Engineer: Which surface of the target, a Phytophthora Crinkler (CRN) family protein, does this 80-residue minibinder cover?

Target sequence: MSQAFFFLPFSQQEFDEALHHHDEKSGRTASELVCVGVYLGWNVYHGAVAPGKQWLSDQVRCIKRIDRSIDSLVGCLTSEEGEGKWPLTATARDIYVTAEIDTQTVQVLNENKLVLVRNIHGGVNARYLCLIERARLEVVEGKRRLKFYYVIGDSKANARGRKVESTGQDDVQWITDDGGYSLTLNEVNDSSVEVVFDSLASFESKEQARGHFIMFGHIVTRWDQLVMSSNLLTC

Starting binder: SDDDSPEMDWIKVKLFLSLFKEADELIKASKSPDAPLWQRRLNNLAYLFWDYLYKQERRKAKEILRKYKALIKFIKRANA

Predicted starting complex, target first:
């Protein structure tokens, strides 16, 4: 049974602002990334973000040009099988926590925008809001760009409400530091897409950051396997 | 043992990325009609490596890395 917690539904603007904040932070730090290799055609970039904090911040970016139309890729990703390959974790703590993780949808803004709460049970009880957006469409210089988000987020209203309620004895630690995953599909032409996976997360140790890198590599690899095997079926 | 530490996992990842780069260059330079087959075999080993490493099945991941190295050596001889 999930524990009662303070929650105010996000407005459309609050939701978009939280994701915009993530994009700004991820874009601002991208210049510090260095190429660490190429695998399965993915160019892999890695870097530390904001050194000197109590937490370690880490960013991983994987880029590949795929010879499929953007509509074909979206169809693959939004299928039932493709939805099972998406990351459901947005924080490094999920990597090293036992299977006692509760997830609840607390808001559906529309067919593409959700807010989940994740409760991590263990030695330290933790909770975070995960903002999910699928298939955000932008048009850049006449080409389509689709963005998908799985991001830890918050709102000022929720933060204030939790402060008021925290005058009680609550031993749940809210995780409100930004972090998460995004996937960007940049249409190159009618039959080709540049795919960018990006992960920015905060960690308590180098060991967690390394575990996150391994987990992110696994997600990209599973995604690649799905996309490339689906292509073989159409050929 | 040392193979069970997160530090050793990181070393394995860095080694694997280096091997991936070597394999990619080798396939791109190959004139063999078997190159597409070799690429598929290399890709399947890469998928297994990440899966085993993520699941912390470190012995199996090490075996896949060994198989990957062996396949690279085979392709080098076949291209000679």
């Amino acid at each position: 049974m999930s524990q009662a917690f303070f929650f105010l539904p996000f407005s459309q603007q609050e939701f978009d602002e939280a994701l915009h904040h993530h994009d700004e932070k991820s874009g601002r730090t991208a210049s510090e990334l260095v190429c660490v290799g190429v695998y399965l055609g993915w160019n892999v970039y890695h870097g530390a973000v904001a050194p000197g904090k109590q937490w370690l911040s880490d960013q991983v970016r994987c880029i590949k040009r795929i010879d499929r139309s953007i509509d074909s890729l979206v169809g693959c990703l939004t299928s039932e099988e493709g939805e099972g390959k998406w990351p459901l974790t947005a924080t490094a703590r999920d990597i090293y926590v036992t299977a006692e993780i509760d997830t609840q949808t607390v808001q559906v803004l529309n067919e593409n925008k959700l807010v989940l709460v994740r409760n991590i049970h263990g030695g330290v009880n933790a909770r975070y809001l995960c903002l999910i957006e699928r298939a955000r469409l932008e048009v850049v210089e006449g080409k389509r760009r689709l963005k998908f988000y799985y991001v830890i987020g918050d709102s000022k209203a929720n933060a204030r409400g939790r402060k008021v309620e925290s005058t009680g004895q609550d031993d749940v630690q809210w995780i409100t530091d930004d972090g998460g995953y995004s996937l960007t599909l940049n249409e190159v032409n009618d039959s080709s897409v540049e795919v960018v996976f990006d992960s920015l997360a905060s960690f308590e140790s180098k060991e967690q950051a390394r575990g996150h890198f391994i987990m992110f590599g696994h997600i990209v690899t599973r995604w690649d396997q799905l996309v490339m095997s689906s292509n073989l079926l159409t050929c | 043992s040392d193979d069970d530490s997160p530090e050793m996992d990181w070393i394995k990842v860095k080694l694997f990325l280096s091997l991936f780069k070597e394999a990619d260059e080798l396939i791109k330079a190959s004139k063999s009609p078997d190159a597409p087959l070799w690429q598929r075999r290399l890709n399947n080993l890469a998928y297994l490596f990440w899966d085993y490493l993520y699941k912390q099945e470190r012995r199996k991941a090490k075996e896949i890395l060994r198989k990957y190295k062996a396949l690279i050596k085979f392709i080098k001889r076949a291209n000679a």

Analyst: Its first two helices cover a largely hydrophobic patch. This spans the target's strand residues Tyr39 and His46, loop residue Leu40, and a helical stretch from Arg210 to Gln225. All structures and binding outcomes here are computed from models, not measured.

Engineer: The starting binder is our template. What does p.Phe20Trp do?

Analyst: It is predicted to impair binding. Phe20, in the binder's first helix, rests against target Tyr39. With tryptophan, the binder cannot be placed reliably, so the larger ring may fit poorly in this template.

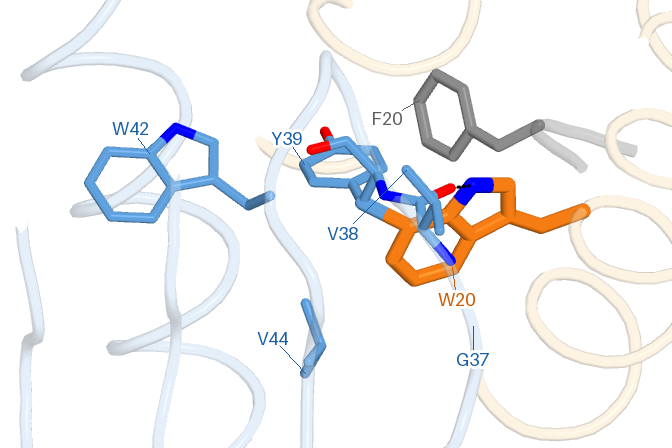
The p.Phe20Trp site near target Val38 and Tyr39, with the old side chain gray, the new one orange and target residues blue. The close-ups each come from a single predicted structure, whose polar contacts are dashed; the text follows the consensus of the predictions, so the two can differ.

Engineer: What about p.Ala80Gly?

Analyst: That is predicted to be neutral. Neither residue makes lasting target contact from the binder's tail, so losing a methyl group there probably matters little. The template stays.

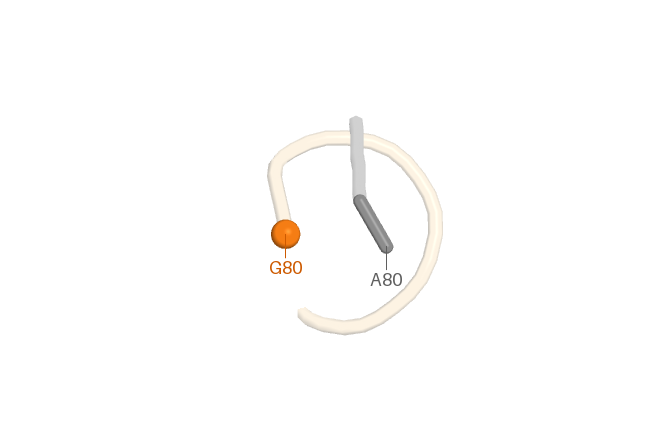
The p.Ala80Gly site, with no target residue near enough to draw.

Engineer: And p.Ser1Asn + p.Phe20Trp?

Analyst: The pair is predicted to be deleterious. Binder Ser1 has no stable contact, Phe20 meets target Tyr39, and the variant's placement is uncertain. Since tryptophan alone fares similarly, it is the likelier cause.

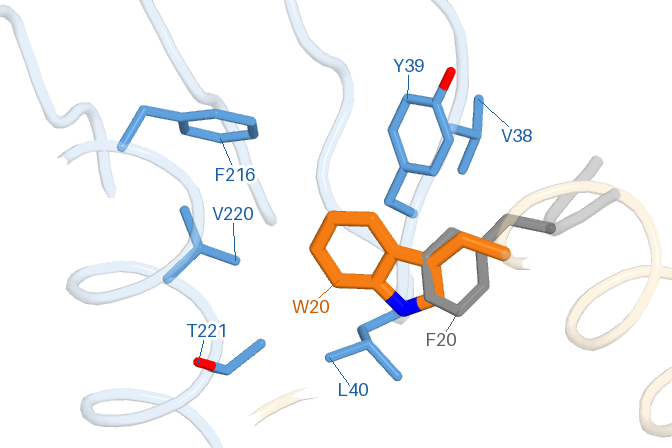
The p.Phe20Trp mutation beside target Val38, Tyr39 and Leu40.

Engineer: How does p.Lys21Arg + p.Tyr54Leu fare?

Analyst: It is predicted to impair binding. Binder Lys21 only grazes target Val38, while Tyr54, in the second helix, lies against target Met215 and His218. Arginine keeps the charge, whereas leucine removes a ring and a hydroxyl. No dependable complex emerges, and this step cannot separate the two effects.

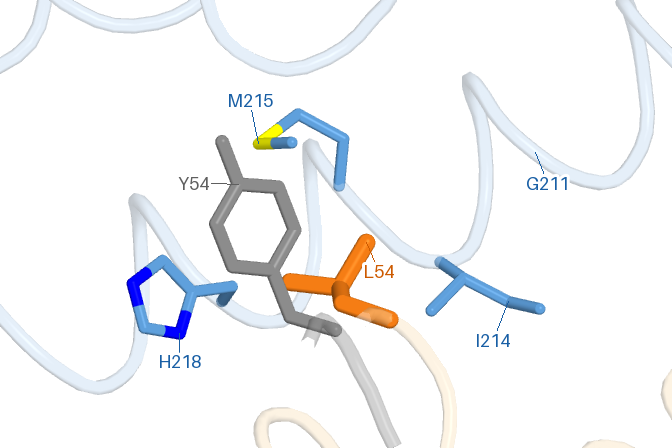
The p.Tyr54Leu mutation near target Ile214, Met215 and His218.

Engineer: What happens with p.Leu17Phe?

Analyst: This mutation is predicted to improve binding greatly. Leu17, in the first helix, contacts only target Tyr39. Phenylalanine keeps that contact and reaches target Gly37, Val38, Val44 and Phe213, although binder Val13 loses touch with Phe213. The broad, nonpolar ring seems to fill space between the target's strands and helix that leucine leaves open. This becomes the template.

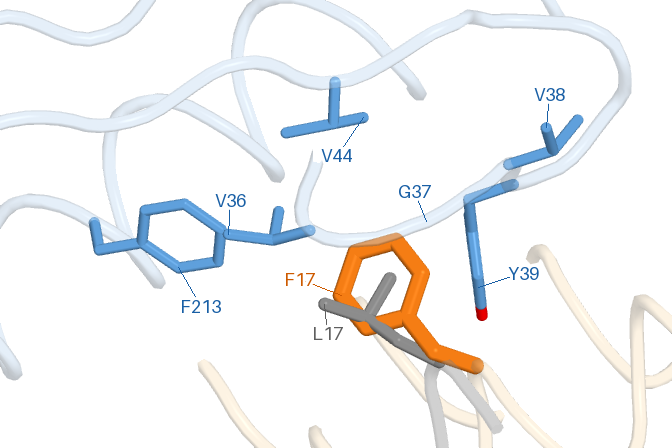
The p.Leu17Phe mutation among target Gly37, Val38, Tyr39, Val44 and Phe213.

Engineer: On that template, what does p.Phe49Tyr do?

Analyst: It is predicted to be strongly deleterious. Phe49, in the second helix, just brushes target Tyr39, and the variant has no trustworthy placement. So light a contact does not explain the loss. Perhaps the added hydroxyl disturbs the binder's own packing.

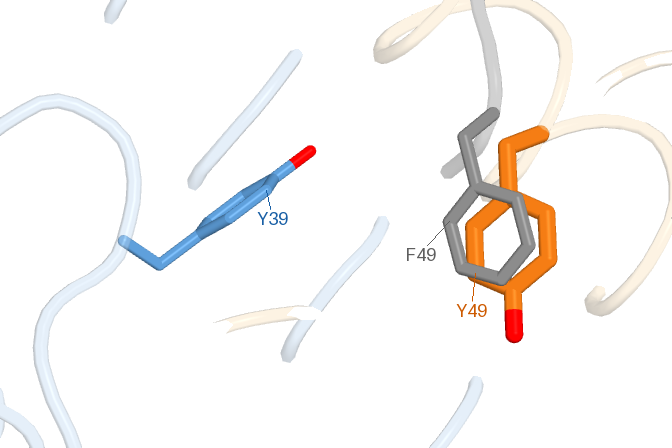
The p.Phe49Tyr mutation beside target Tyr39.

Engineer: And p.Phe17Tyr + p.Leu53Ser?

Analyst: Together they are predicted to impair binding severely. Binder Phe17 occupies the hydrophobic site by target Val44 and Phe213, and Leu53, in the second helix, touches target Ile214. Both mutations bring hydroxyls into greasy surroundings, and serine also removes bulk. The complex becomes uncertain, and either could be responsible.

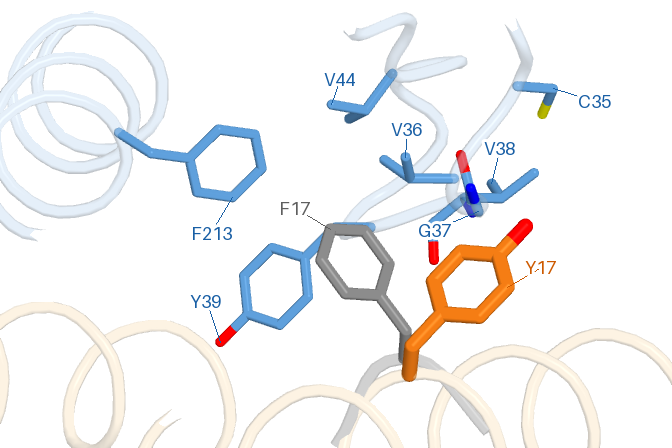
The p.Phe17Tyr mutation, overlaid on the template's pose, near target Tyr39, Val44 and Phe213.

Engineer: What about p.Phe16Tyr + p.Leu53Arg?

Analyst: A strongly deleterious effect is predicted. In the template, Phe16 of the first helix meets target Tyr39, and Leu53 meets target Ile214. The variant finds no reliable arrangement. Burying a charge beside isoleucine could be costly, but neither mutation is isolated.

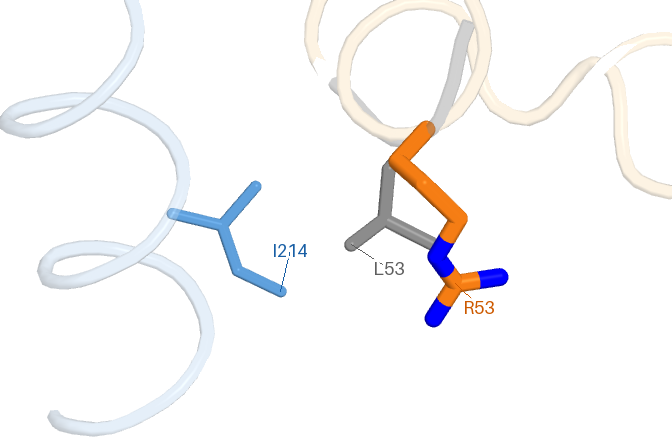
The p.Leu53Arg mutation, overlaid on the template's pose, beside target Ile214.

Engineer: How does p.Asn43Gln turn out?

Analyst: It is predicted to impair binding. Both amides touch target Leu40 from the binder's second helix, so the contacts do not explain the difference. Glutamine may add flexibility without gaining an interaction.

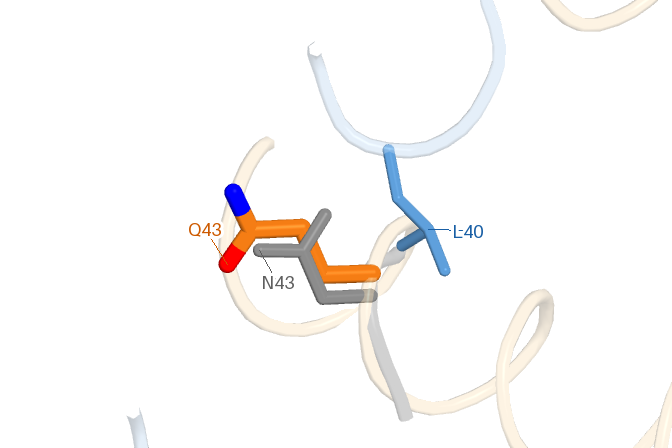
The p.Asn43Gln mutation beside target Leu40.

Engineer: And p.Tyr54Leu alone?

Analyst: On this template, it is predicted to be highly deleterious. Tyrosine covers target Met215 and His218, whereas leucine leaves the binder's position unresolved. Leucine's shape may suit this spot poorly, which could also account for the earlier result with p.Lys21Arg.

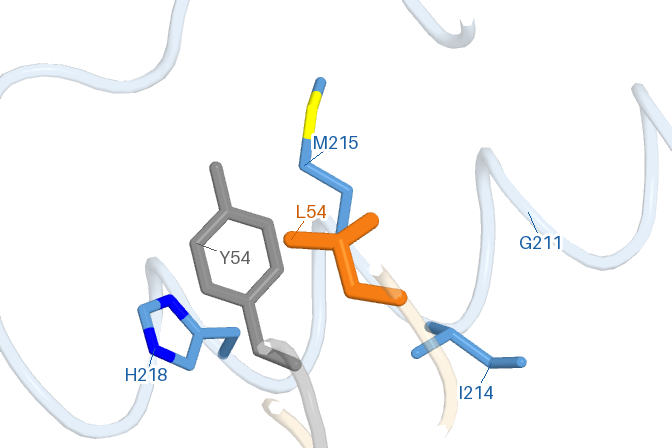
The p.Tyr54Leu mutation facing target Met215 and His218.

Engineer: What does p.Phe20Trp + p.Asp51Glu do?

Analyst: The combination is predicted to improve binding. Binder Trp20 contacts target Val38, Tyr39 and Leu40, just as Phe20 does in this template. In the second helix, Asp51 only skims target His218, while the longer glutamate settles against it.

That reach may help, or Phe17 may seat the binder so that tryptophan now fits. Neither mutation can take the credit alone, and both enter the template.

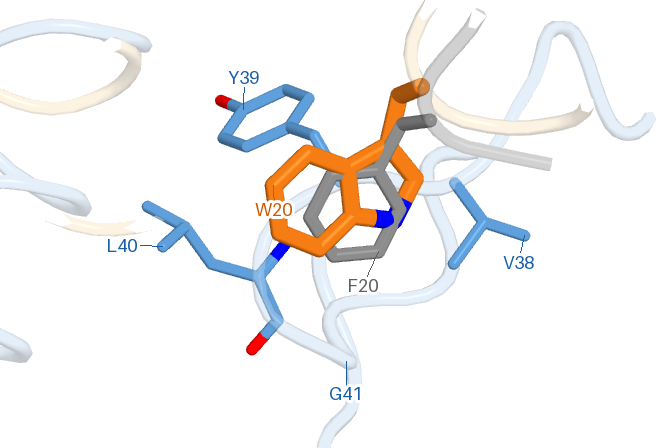
The p.Phe20Trp mutation alongside target Val38, Tyr39, Leu40 and Gly41.

Engineer: How about p.Tyr47Trp?

Analyst: It is predicted to impair binding sharply. From the second helix, Tyr47 contacts target Leu40, Thr221, Asp224 and Gln225, and hydrogen-bonds to Asp224. Tryptophan is bulkier and lacks the hydroxyl, so it probably cannot reproduce that fit. The variant yields no convincing complex.

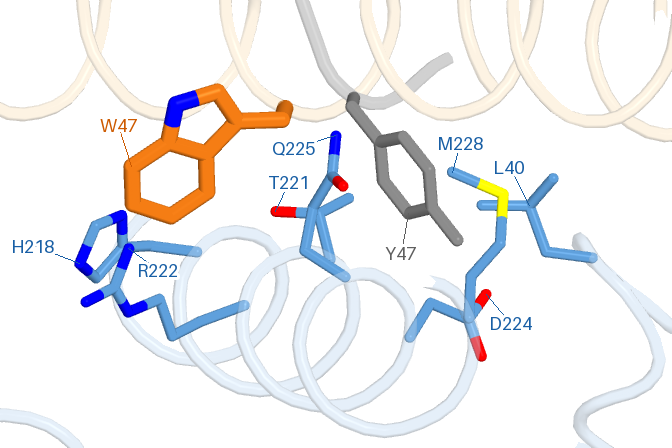
The p.Tyr47Trp mutation near target Leu40, Thr221, Asp224 and Gln225.

Engineer: And p.Glu51Lys + p.Tyr54Ile?

Analyst: This pair is predicted to be roughly neutral, so the template stays. Binder Lys51 makes only glancing contact with target His218, where glutamate sits snugly, and binder Phe17 loses target Val38. Yet Ile54 keeps tyrosine's contacts with target Met215 and His218.

A ring is therefore not essential at position 54 in this setting. Isoleucine's branching may fit better than leucine's, although the template and the accompanying mutation also differ.

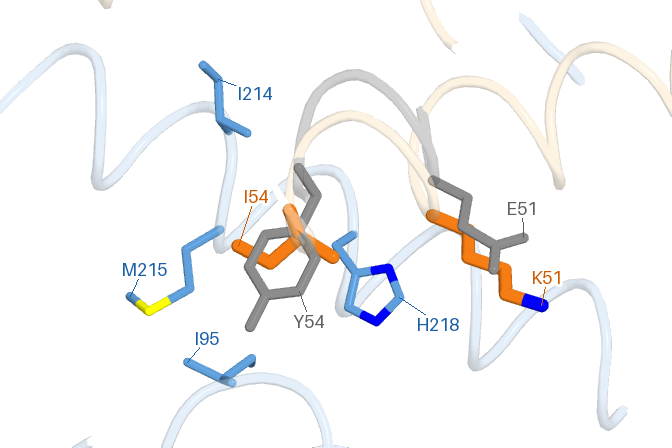
The p.Glu51Lys + p.Tyr54Ile mutations near target Ile214, Met215 and His218.

Engineer: What comes of p.Val13Ile?

Analyst: It is predicted to be beneficial and joins the template. Val13, in the first helix, touches target Ile214, and isoleucine also reaches target Phe213. Its extra carbon plausibly fills a hydrophobic gap.

Other contacts shift too. Binder Pro6 gains a backbone hydrogen bond to target Arg210, and binder Asp9 meets target Ile214. Binder Phe17 loses Phe213, while binder Tyr47 stops packing against target Asp224 but keeps the hydrogen bond.

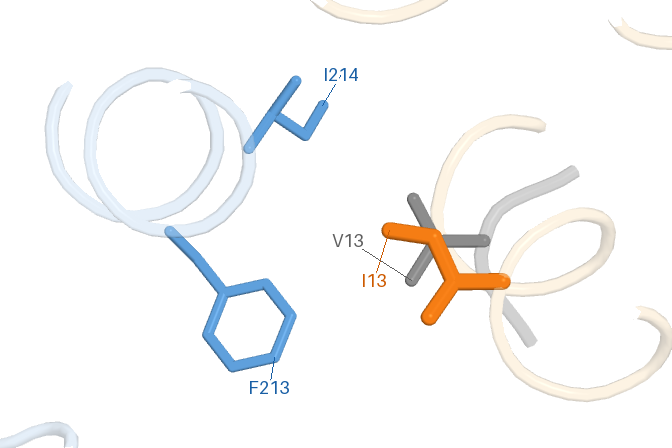
The p.Val13Ile mutation beside target Phe213 and Ile214.

Engineer: And p.Tyr47Asp?

Analyst: Here the mutation is predicted to be severely deleterious. Binder Tyr47 lies against target Leu40, Thr221 and Gln225 while bonding to Asp224. Aspartate removes the ring and brings a negative charge near that acidic residue. Lost packing and repulsion could both explain why the binder has no clear placement.

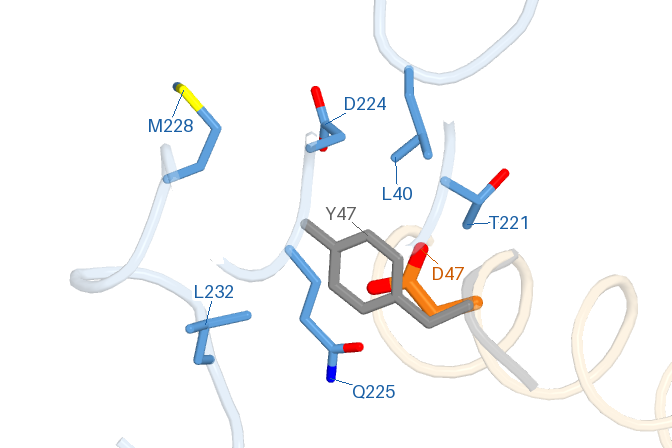
The p.Tyr47Asp mutation, overlaid on the template's pose, near target Leu40, Thr221, Asp224 and Gln225.

Engineer: Which design is best overall?

Analyst: The template carrying p.Val13Ile + p.Leu17Phe + p.Phe20Trp + p.Asp51Glu. It is predicted to bind far better than the starting design, and its interface is modeled with confidence.

Final binder: SDDDSPEMDWIKIKLFFSLWKEADELIKASKSPDAPLWQRRLNNLAYLFWEYLYKQERRKAKEILRKYKALIKFIKRANA

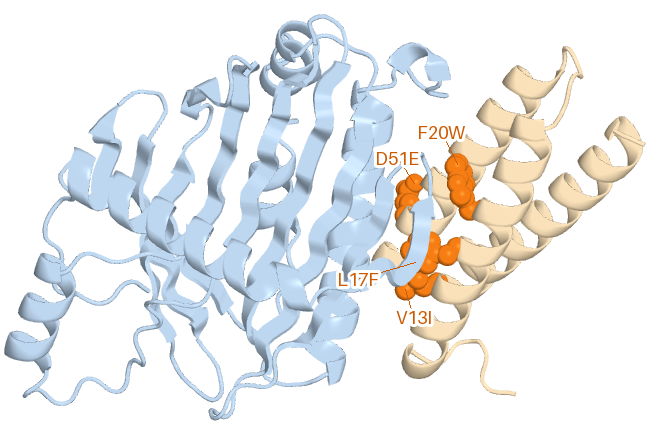
The whole final complex, with the target pale blue, the binder pale orange and side chains differing from the start shown as orange spheres.

Engineer: So what does this target want from a binder?

Analyst: The predictions favor closely fitted hydrophobic side chains. In the binder's first helix, that means phenylalanine at 17 against target Tyr39 and Val44, and isoleucine at 13 against target Phe213 and Ile214. Binder Trp10 and Trp50 also flank Phe213, though neither is varied.

In the second helix, they favor tyrosine at 47, pairing a ring with a hydrogen bond to target Asp224. Position 54 covers target Met215 and His218 with tyrosine, or with isoleucine alongside Lys51. Binder Trp20, by target Tyr39, is favored only in combination with Phe17 and Glu51.

They disfavor tryptophan or aspartate at binder position 47, leucine at 54, glutamine at 43 and tyrosine at 49. Added polarity at 16, 17 and 53 also looks risky, although that evidence comes only from paired mutations.